A histidine near the end of a helix, flanked by an arginine and a tyrosine, marked the centre of this site on an ArsR-family transcriptional regulator from Pseudomonadota. The binder was a 123-residue nanobody. Every structure and binding outcome described here was computed, not measured.

Target sequence: MDLDKMRASALEVTELLKLLGHRDRLLVLCELKTGEASVGDLAQRLGIKQSPLSQHLARMRHYGIVTARREAQSVYYRISDGKVAEVVSLLYKLYCSDDD

Starting nanobody: QLQLQESGPGLVKPSETLSLTCTVSGGSVSKLFFLWGWIRQPPGKGLEWIGDINSGGTTYYNPSLENRVTISVDTSKNQFSLKLSSVTAADTAVYYCARAAIFYRPGTGADVRGQGTLVTVSS

Structure prediction before any mutation:
Amino acid sequence: MDLDKMRASALEVTELLKLLGHRDRLLVLCELKTGEASVGDLAQRLGIKQSPLSQHLARMRHYGIVTARREAQSVYYRISDGKVAEVVSLLYKLYCSDDD
Amino acid sequence: QLQLQESGPGLVKPSETLSLTCTVSGGSVSKLFFLWGWIRQPPGKGLEWIGDINSGGTTYYNPSLENRVTISVDTSKNQFSLKLSSVTAADTAVYYCARAAIFYRPGTGADVRGQGTLVTVSS
Repeated sequence: MDLDKMRASALEVTELLKLLGHRDRLLVLCELKTGEASVGDLAQRLGIKQSPLSQHLARMRHYGIVTARREAQSVYYRISDGKVAEVVSLLYKLYCSDDD
Repeated sequence: QLQLQESGPGLVKPSETLSLTCTVSGGSVSKLFFLWGWIRQPPGKGLEWIGDINSGGTTYYNPSLENRVTISVDTSKNQFSLKLSSVTAADTAVYYCARAAIFYRPGTGADVRGQGTLVTVSS
């Protein structure tokens, strides 16, 4: 492994891990890994109030982790980075996929 | 080493669209937590921020220019671009593309900048 590439990436990866270290943001990303959702859909599914949820989504959009599209009167969010989607999927598999 | 290089026409006629491309080498426009942006410096004046785009395609524009500005990113070519419509002589400036870290502390603005390219708006 190229050590210089690892050092150059460490800052970005560290910032991603800090962002994921918030319960509600992690839950939002887990929900979004299965598809797009509006703020209302996420709030209902996750039991999180819309105002703090909207702030989490805006923050993640600013960093490039999610993106938004407008459809009629609604705004839908999705994960916009493939590596983030893979990390969230791995975490779900390791901690939430209990061989049901 | 990350490098940014502006390209595009150096002369644009009034009322036409100024179009510039920034080619990124030694790095990727797809990385999280960065803004890819355009700034300009008219002759004898200070730097003016035009706008930014992140890896997810979210754009931020200077309100004074936002009706005329489009910034886009092409991840397949590792490029981002500027279109400024309806130009006048007031848009004559040196244009720079730049990268900035979103999570950095104040005072550490753009951390990589291109050499700049002069665009003159003239008949």

Numbering is sequential along each chain, not by an antibody scheme, and residues are the nanobody's unless assigned to the target. Initially, Asn54, Thr58, Tyr60 and Ile102 gathered around target Arg61, His62 and Tyr63, while Leu32 and Phe33 covered the adjoining surface. Each design was made from, and compared with, the best so far, called the template.

## Design 1: S30T, N54L, Y60A

With S30T in CDR1 and N54L and Y60A in CDR2, predicted affinity fell. Ser30 had only grazed target Asp81, but Asn54 had hydrogen-bonded to the backbone of target Arg61 and His62, and Tyr60 to that same histidine. No reliable pose emerged, possibly because leucine and alanine side chains cannot make those bonds.

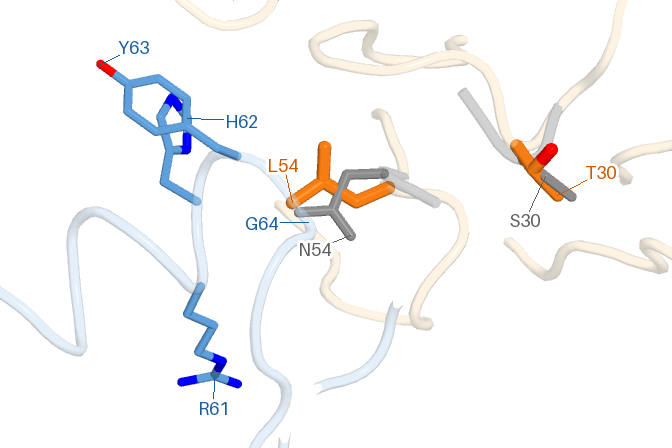
N54L and S30T overlaid on the template's pose near target Arg61 and His62, with old side chains gray, new ones orange and target residues blue. Here and below, any dashes link polar atoms that lie close in one sampled model; the discussion ignores those that don't recur across predictions.

## Design 2: L35Y, T58N, Y60F

L35Y, T58N and Y60F were together predicted to be beneficial, and this design became the template. In CDR1, Tyr35 hydrogen-bonded to target His62, where leucine had made no lasting contact. Thr58 had engaged only target Arg61, whereas Asn58 bonded to target Arg61, Thr67 and the backbone of Arg61 and Val66, as suits an amide that both donates and accepts hydrogen bonds.

Phe60 gave up the bond to target His62 but lay against both it and target Arg61. Gly56 lost its bond to target Thr67, and Phe103 its contact with target Glu15. The new bonds probably outweighed these losses, though no edit was isolated.

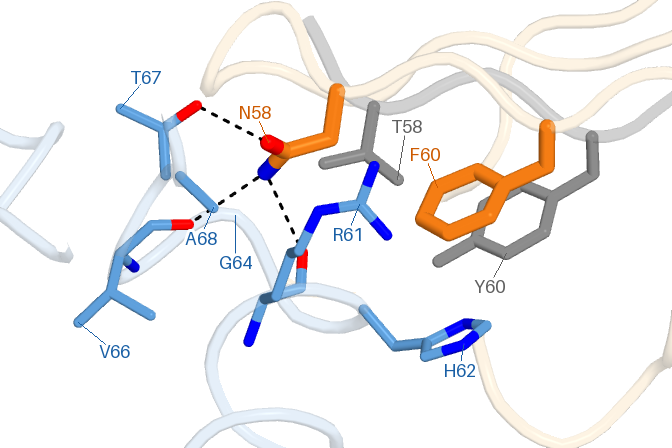
T58N and Y60F beside target Arg61, His62, Val66 and Thr67.

## Design 3: S55T, G56R, R105H

The design carrying S55T, G56R and R105H was predicted to bind far more weakly and could not be placed reliably. In CDR2, Ser55 had brushed target Tyr63 and Gly64, and Gly56 target Gly64, Thr67 and Ser80. Arg105 in CDR3 had no steady partner. Arginine may have been too large for the glycine's place.

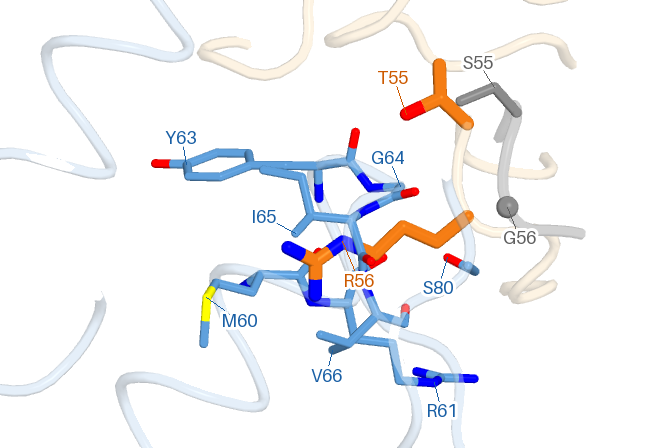
G56R and S55T overlaid on the template's pose near target Tyr63, Gly64 and Ser80.

## Design 4: N58V, I102S

Predicted affinity fell sharply with N58V and I102S, and the pose became uncertain. Valine could not reproduce the side-chain bonds of Asn58, while serine in CDR3 offered little of the nonpolar surface that Ile102 had set against target His62 and Tyr63. Either loss could have been responsible.

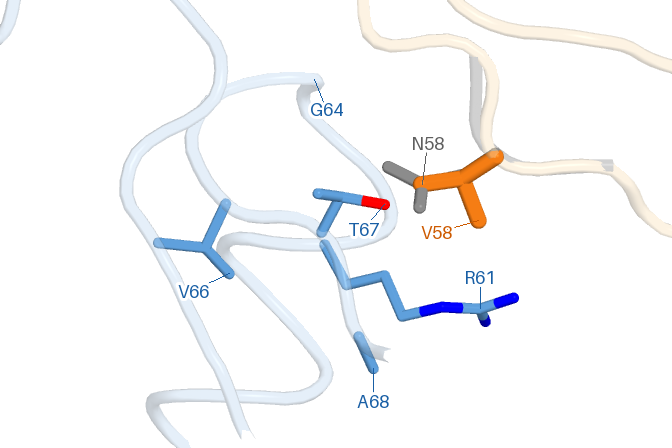
N58V overlaid on the template's pose near target Arg61, Val66 and Thr67.

## Design 5: I102V, F103D

With I102V and F103D, the nanobody was predicted to bind more tightly, and both edits were carried forward. Val102 preserved the packing against target His62 and Tyr63, and Pro106 gained contact with that histidine. Neither residue at position 103 touched the target consistently, so the contacts explained little of the gain.

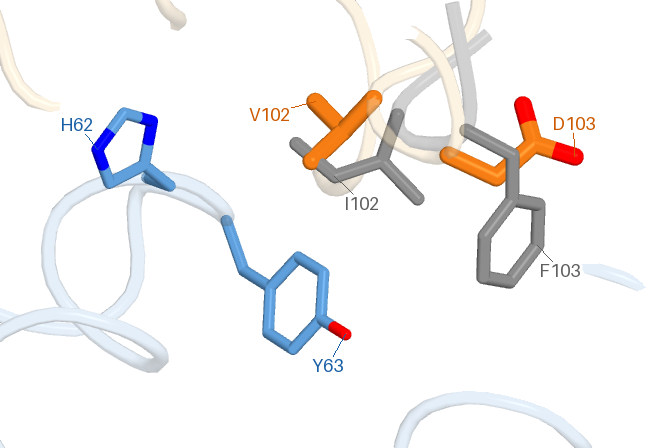
I102V and F103D beside target His62 and Tyr63.

## Design 6: K31R, F60Y, T108I

K31R, F60Y and T108I were predicted to be deleterious as a set. Arg31 lay against target Glu12, as lysine had, and added a bond to the backbone of target Ala8. Tyr60 bonded to target Arg61 and His62 but no longer packed against the arginine. Pro106 left target His62, and position 108 stayed out of contact. The extra hydrogen bonds perhaps failed to repay the lost packing.

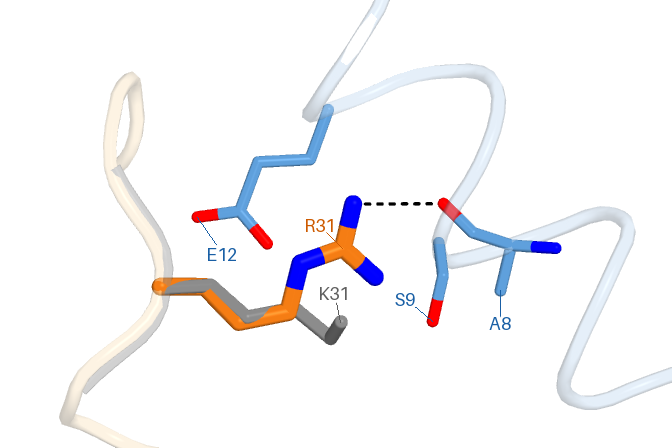
K31R beside target Ala8, Ser9 and Glu12.

## Design 7: K31I, N54Y

K31I and N54Y lowered predicted affinity greatly, leaving no trustworthy pose. Isoleucine removed a positive charge beside target Glu12, and tyrosine was probably too bulky to approach the target backbone as Asn54 had.

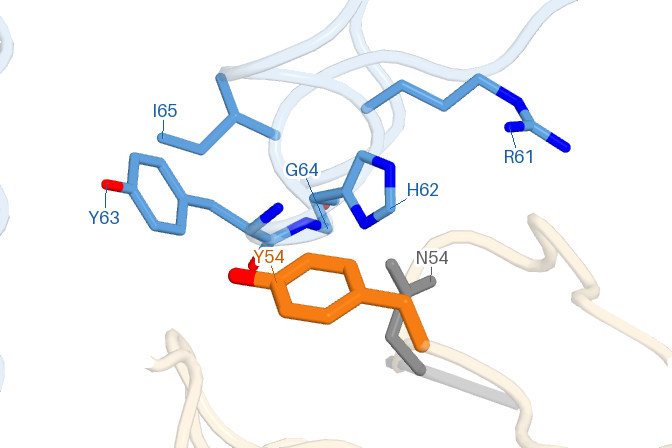
N54Y overlaid on the template's pose near target Arg61, His62 and Gly64.

## Design 8: N58I, F60Y

Pairing N58I with F60Y was predicted to be strongly deleterious. The complex was too uncertain to read, but Tyr60 had been compatible with a defined pose before. Suspicion therefore fell on isoleucine, which lacked the amide that had bonded to target Arg61, Val66 and Thr67.

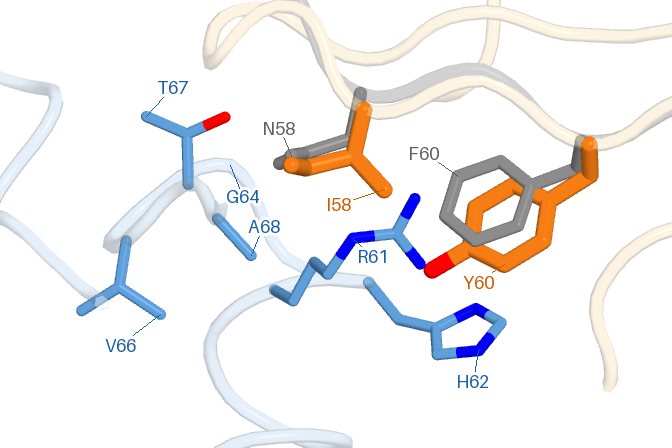
N58I and F60Y overlaid on the template's pose near target Arg61, His62 and Thr67.

## Design 9: S30A, L32W, G56A

After S30A, L32W and G56A, predicted affinity dropped steeply and no dependable pose remained. Ser30 and Gly56 had been peripheral, whereas Leu32 had nestled against target Gly64, Ile65 and Asp81, with its backbone bonded to target Glu12. Tryptophan may have overfilled that space.

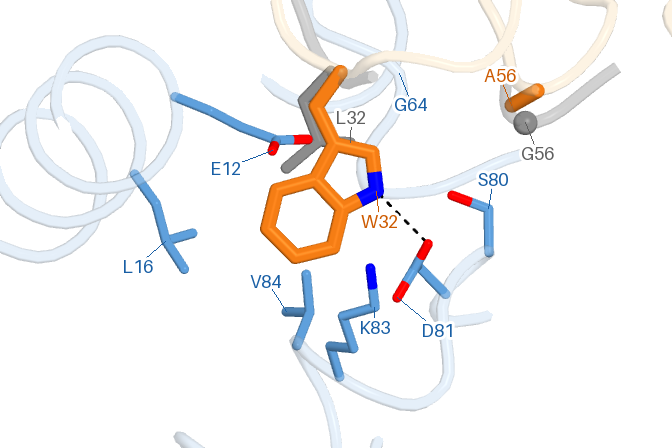
L32W and G56A near target Glu12, Gly64 and Asp81.

## Design 10: S30Y, L32W, F60Q

The combination of S30Y, L32W and F60Q was predicted to bind much more weakly. Its placement was uncertain. Two large rings in CDR1 may have crowded the surface near target Asp81, while glutamine removed the ring covering target Arg61 and His62.

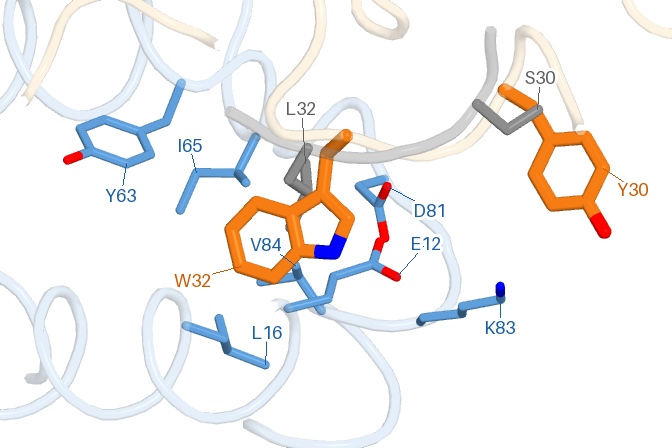
L32W and S30Y near target Glu12, Ile65 and Asp81.

## Design 11: F33W, F60L

F33W with F60L brought a large fall in predicted affinity and no credible pose. Phe33 had sat among target Glu12, Glu15, Leu16, Tyr63 and Ile65, sharing a backbone hydrogen bond with that tyrosine. Both replacements were hydrophobic, suggesting that shape mattered at one or both positions.

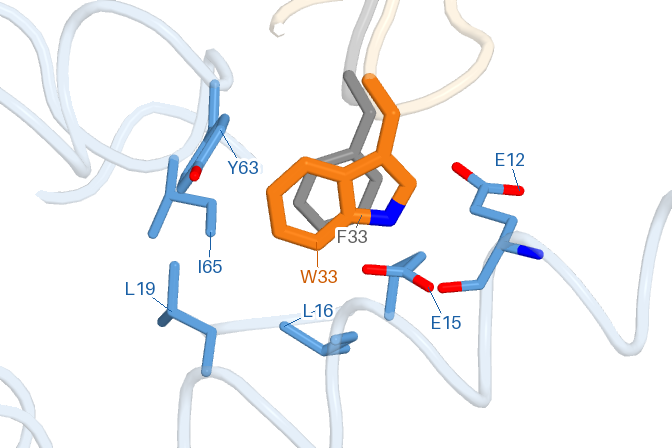
F33W overlaid on the template's pose near target Glu15, Leu16 and Tyr63.

## Design 12: L32Q, F60R

L32Q and F60R were predicted to weaken binding greatly, and the pose was unresolved. Glutamine put a polar group where leucine had met target Ile65, and Arg60 may have been repelled by target Arg61.

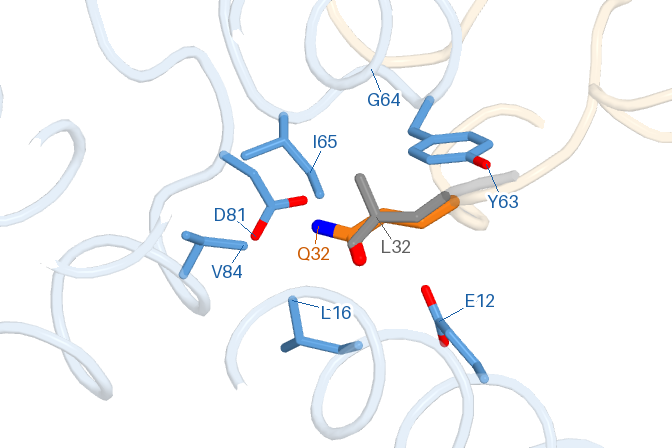
L32Q overlaid on the template's pose near target Gly64, Ile65 and Asp81.

## Design 13: S55T, G56L

With S55T and G56L, predicted affinity fell far below the template's, and no convincing pose appeared. The light contacts of Ser55 and Gly56 hardly explained this. The loop may have needed glycine's small size or backbone freedom, although S55T was also present in design 3 and could have contributed.

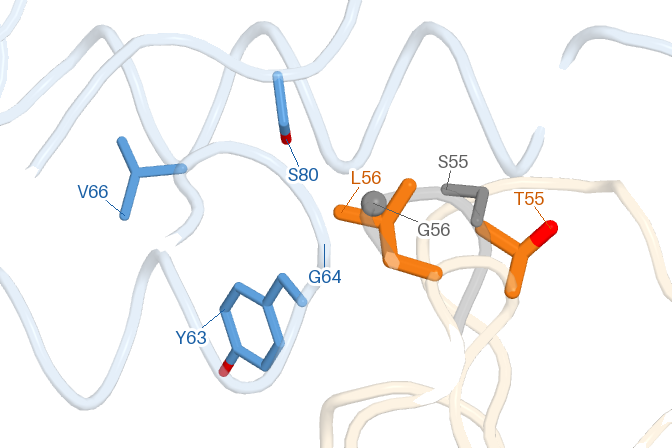
G56L and S55T near target Tyr63, Gly64 and Ser80.

## Design 14: N58A, F60E

N58A and F60E were predicted to be highly deleterious, with no settled pose. Glutamate might have paired with target Arg61, but any such attraction apparently could not replace the bonds of Asn58 and the packing of Phe60.

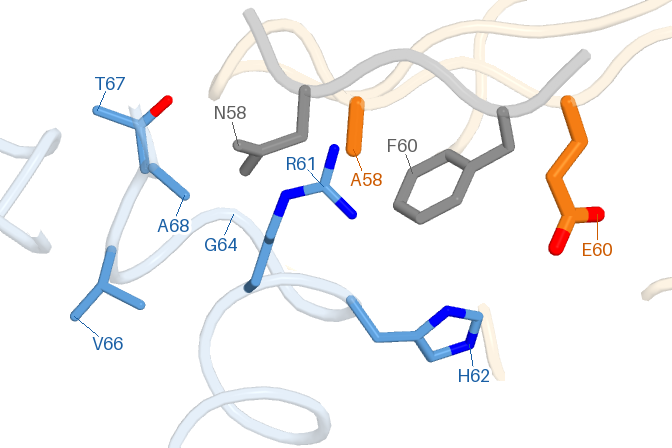
N58A and F60E near target Arg61, His62 and Thr67.

## Design 15: F33R, Y35L

The design with F33R and Y35L was predicted to bind far more weakly. Arg33 kept the backbone bond to target Tyr63 but lost contact with target Glu12, Leu16 and Ile65, suggesting a poor match to this partly nonpolar patch. Leu35 merely skimmed target His62, without tyrosine's hydrogen bond. Leu32 gained packing against target Leu16 and Tyr63 but lost its backbone bond, while Phe60 parted from target Arg61 and Pro106 from target His62.

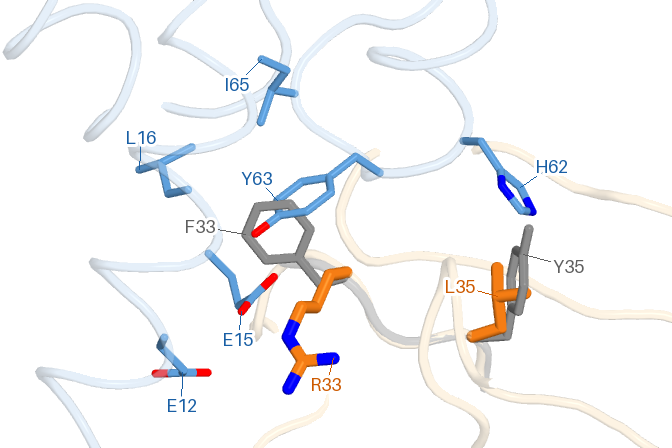
F33R and Y35L near target Glu15, Leu16, His62 and Tyr63.

## Design 16: K31H, L32R

Predicted affinity fell heavily with K31H and L32R, and the nanobody could not be positioned with confidence. Histidine probably weakened the attraction to target Glu12, and arginine brought a charge to where leucine had packed against target Ile65, evidently without rescue by target Asp81.

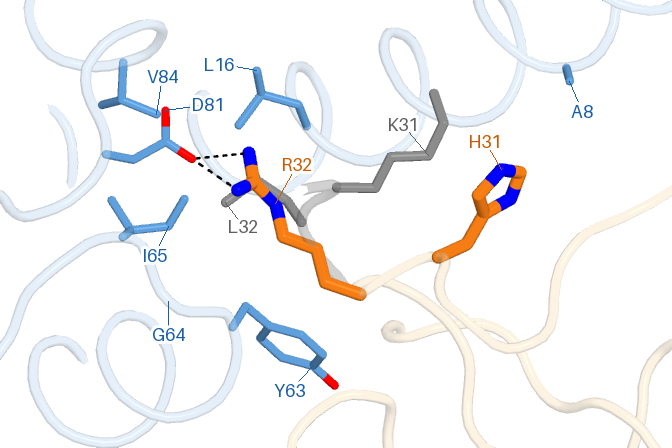
L32R and K31H near target Ala8, Ile65 and Asp81.

## Design 17: K31R, A110G

Predicted affinity rose with K31R and A110G, and both edits were kept. Arg31 rested against target Glu12 like the lysine before it, and position 110 had no stable contact in either form. Elsewhere, Asp103 now bonded to and packed against target Tyr63, Asn54 met target Gly64, and Pro106 left target His62. Glycine may have let CDR3 resettle, but neither edit was tested alone.

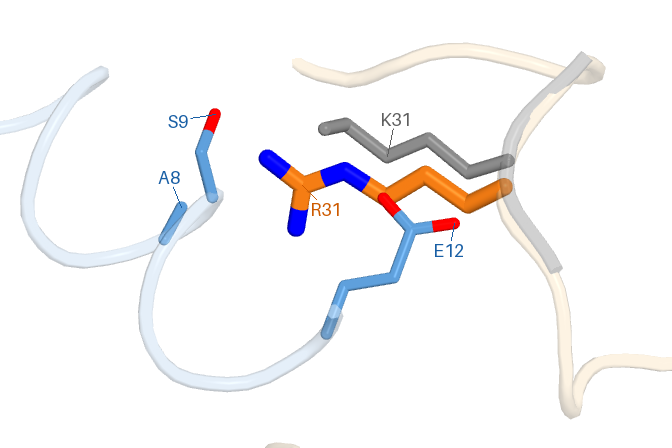
K31R beside target Ala8, Ser9 and Glu12.

## The resulting nanobody

Design 17 was the best overall, carrying K31R, L35Y, T58N, Y60F, I102V, F103D and A110G. It was predicted to bind far more tightly than the start, with moderate confidence in the modelled interface.

Final sequence: QLQLQESGPGLVKPSETLSLTCTVSGGSVSRLFFYWGWIRQPPGKGLEWIGDINSGGNTFYNPSLENRVTISVDTSKNQFSLKLSSVTAADTAVYYCARAAVDYRPGTGGDVRGQGTLVTVSS

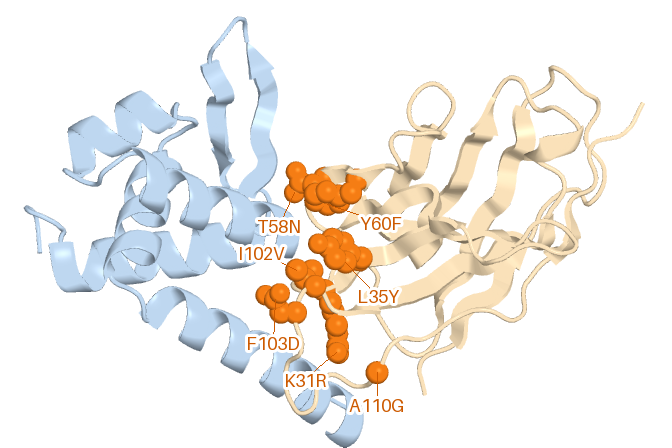
The final complex, with the target pale blue, the nanobody pale orange and side chains that differ from the start as orange spheres.

## What the target favored

The predictions favored close packing and compact polar groups around target Arg61 to Thr67. Leu32 and Phe33 supplied the hydrophobic fit, Asn54 and Asn58 bonded to the target backbone, and Tyr35, Phe60 and a nonpolar Val102 surrounded target His62. At the edges, Arg31 met target Glu12, Asp103 bonded to target Tyr63, and Arg105 formed a salt bridge with target Glu15.

The predictions disfavored designs with bulkier or polar residues at 32 and 33, hydrophobic replacements at 54 and 58, larger residues at 55 and 56, or no aromatic ring at 60. Because edits always came in groups, each of these preferences remained an inference.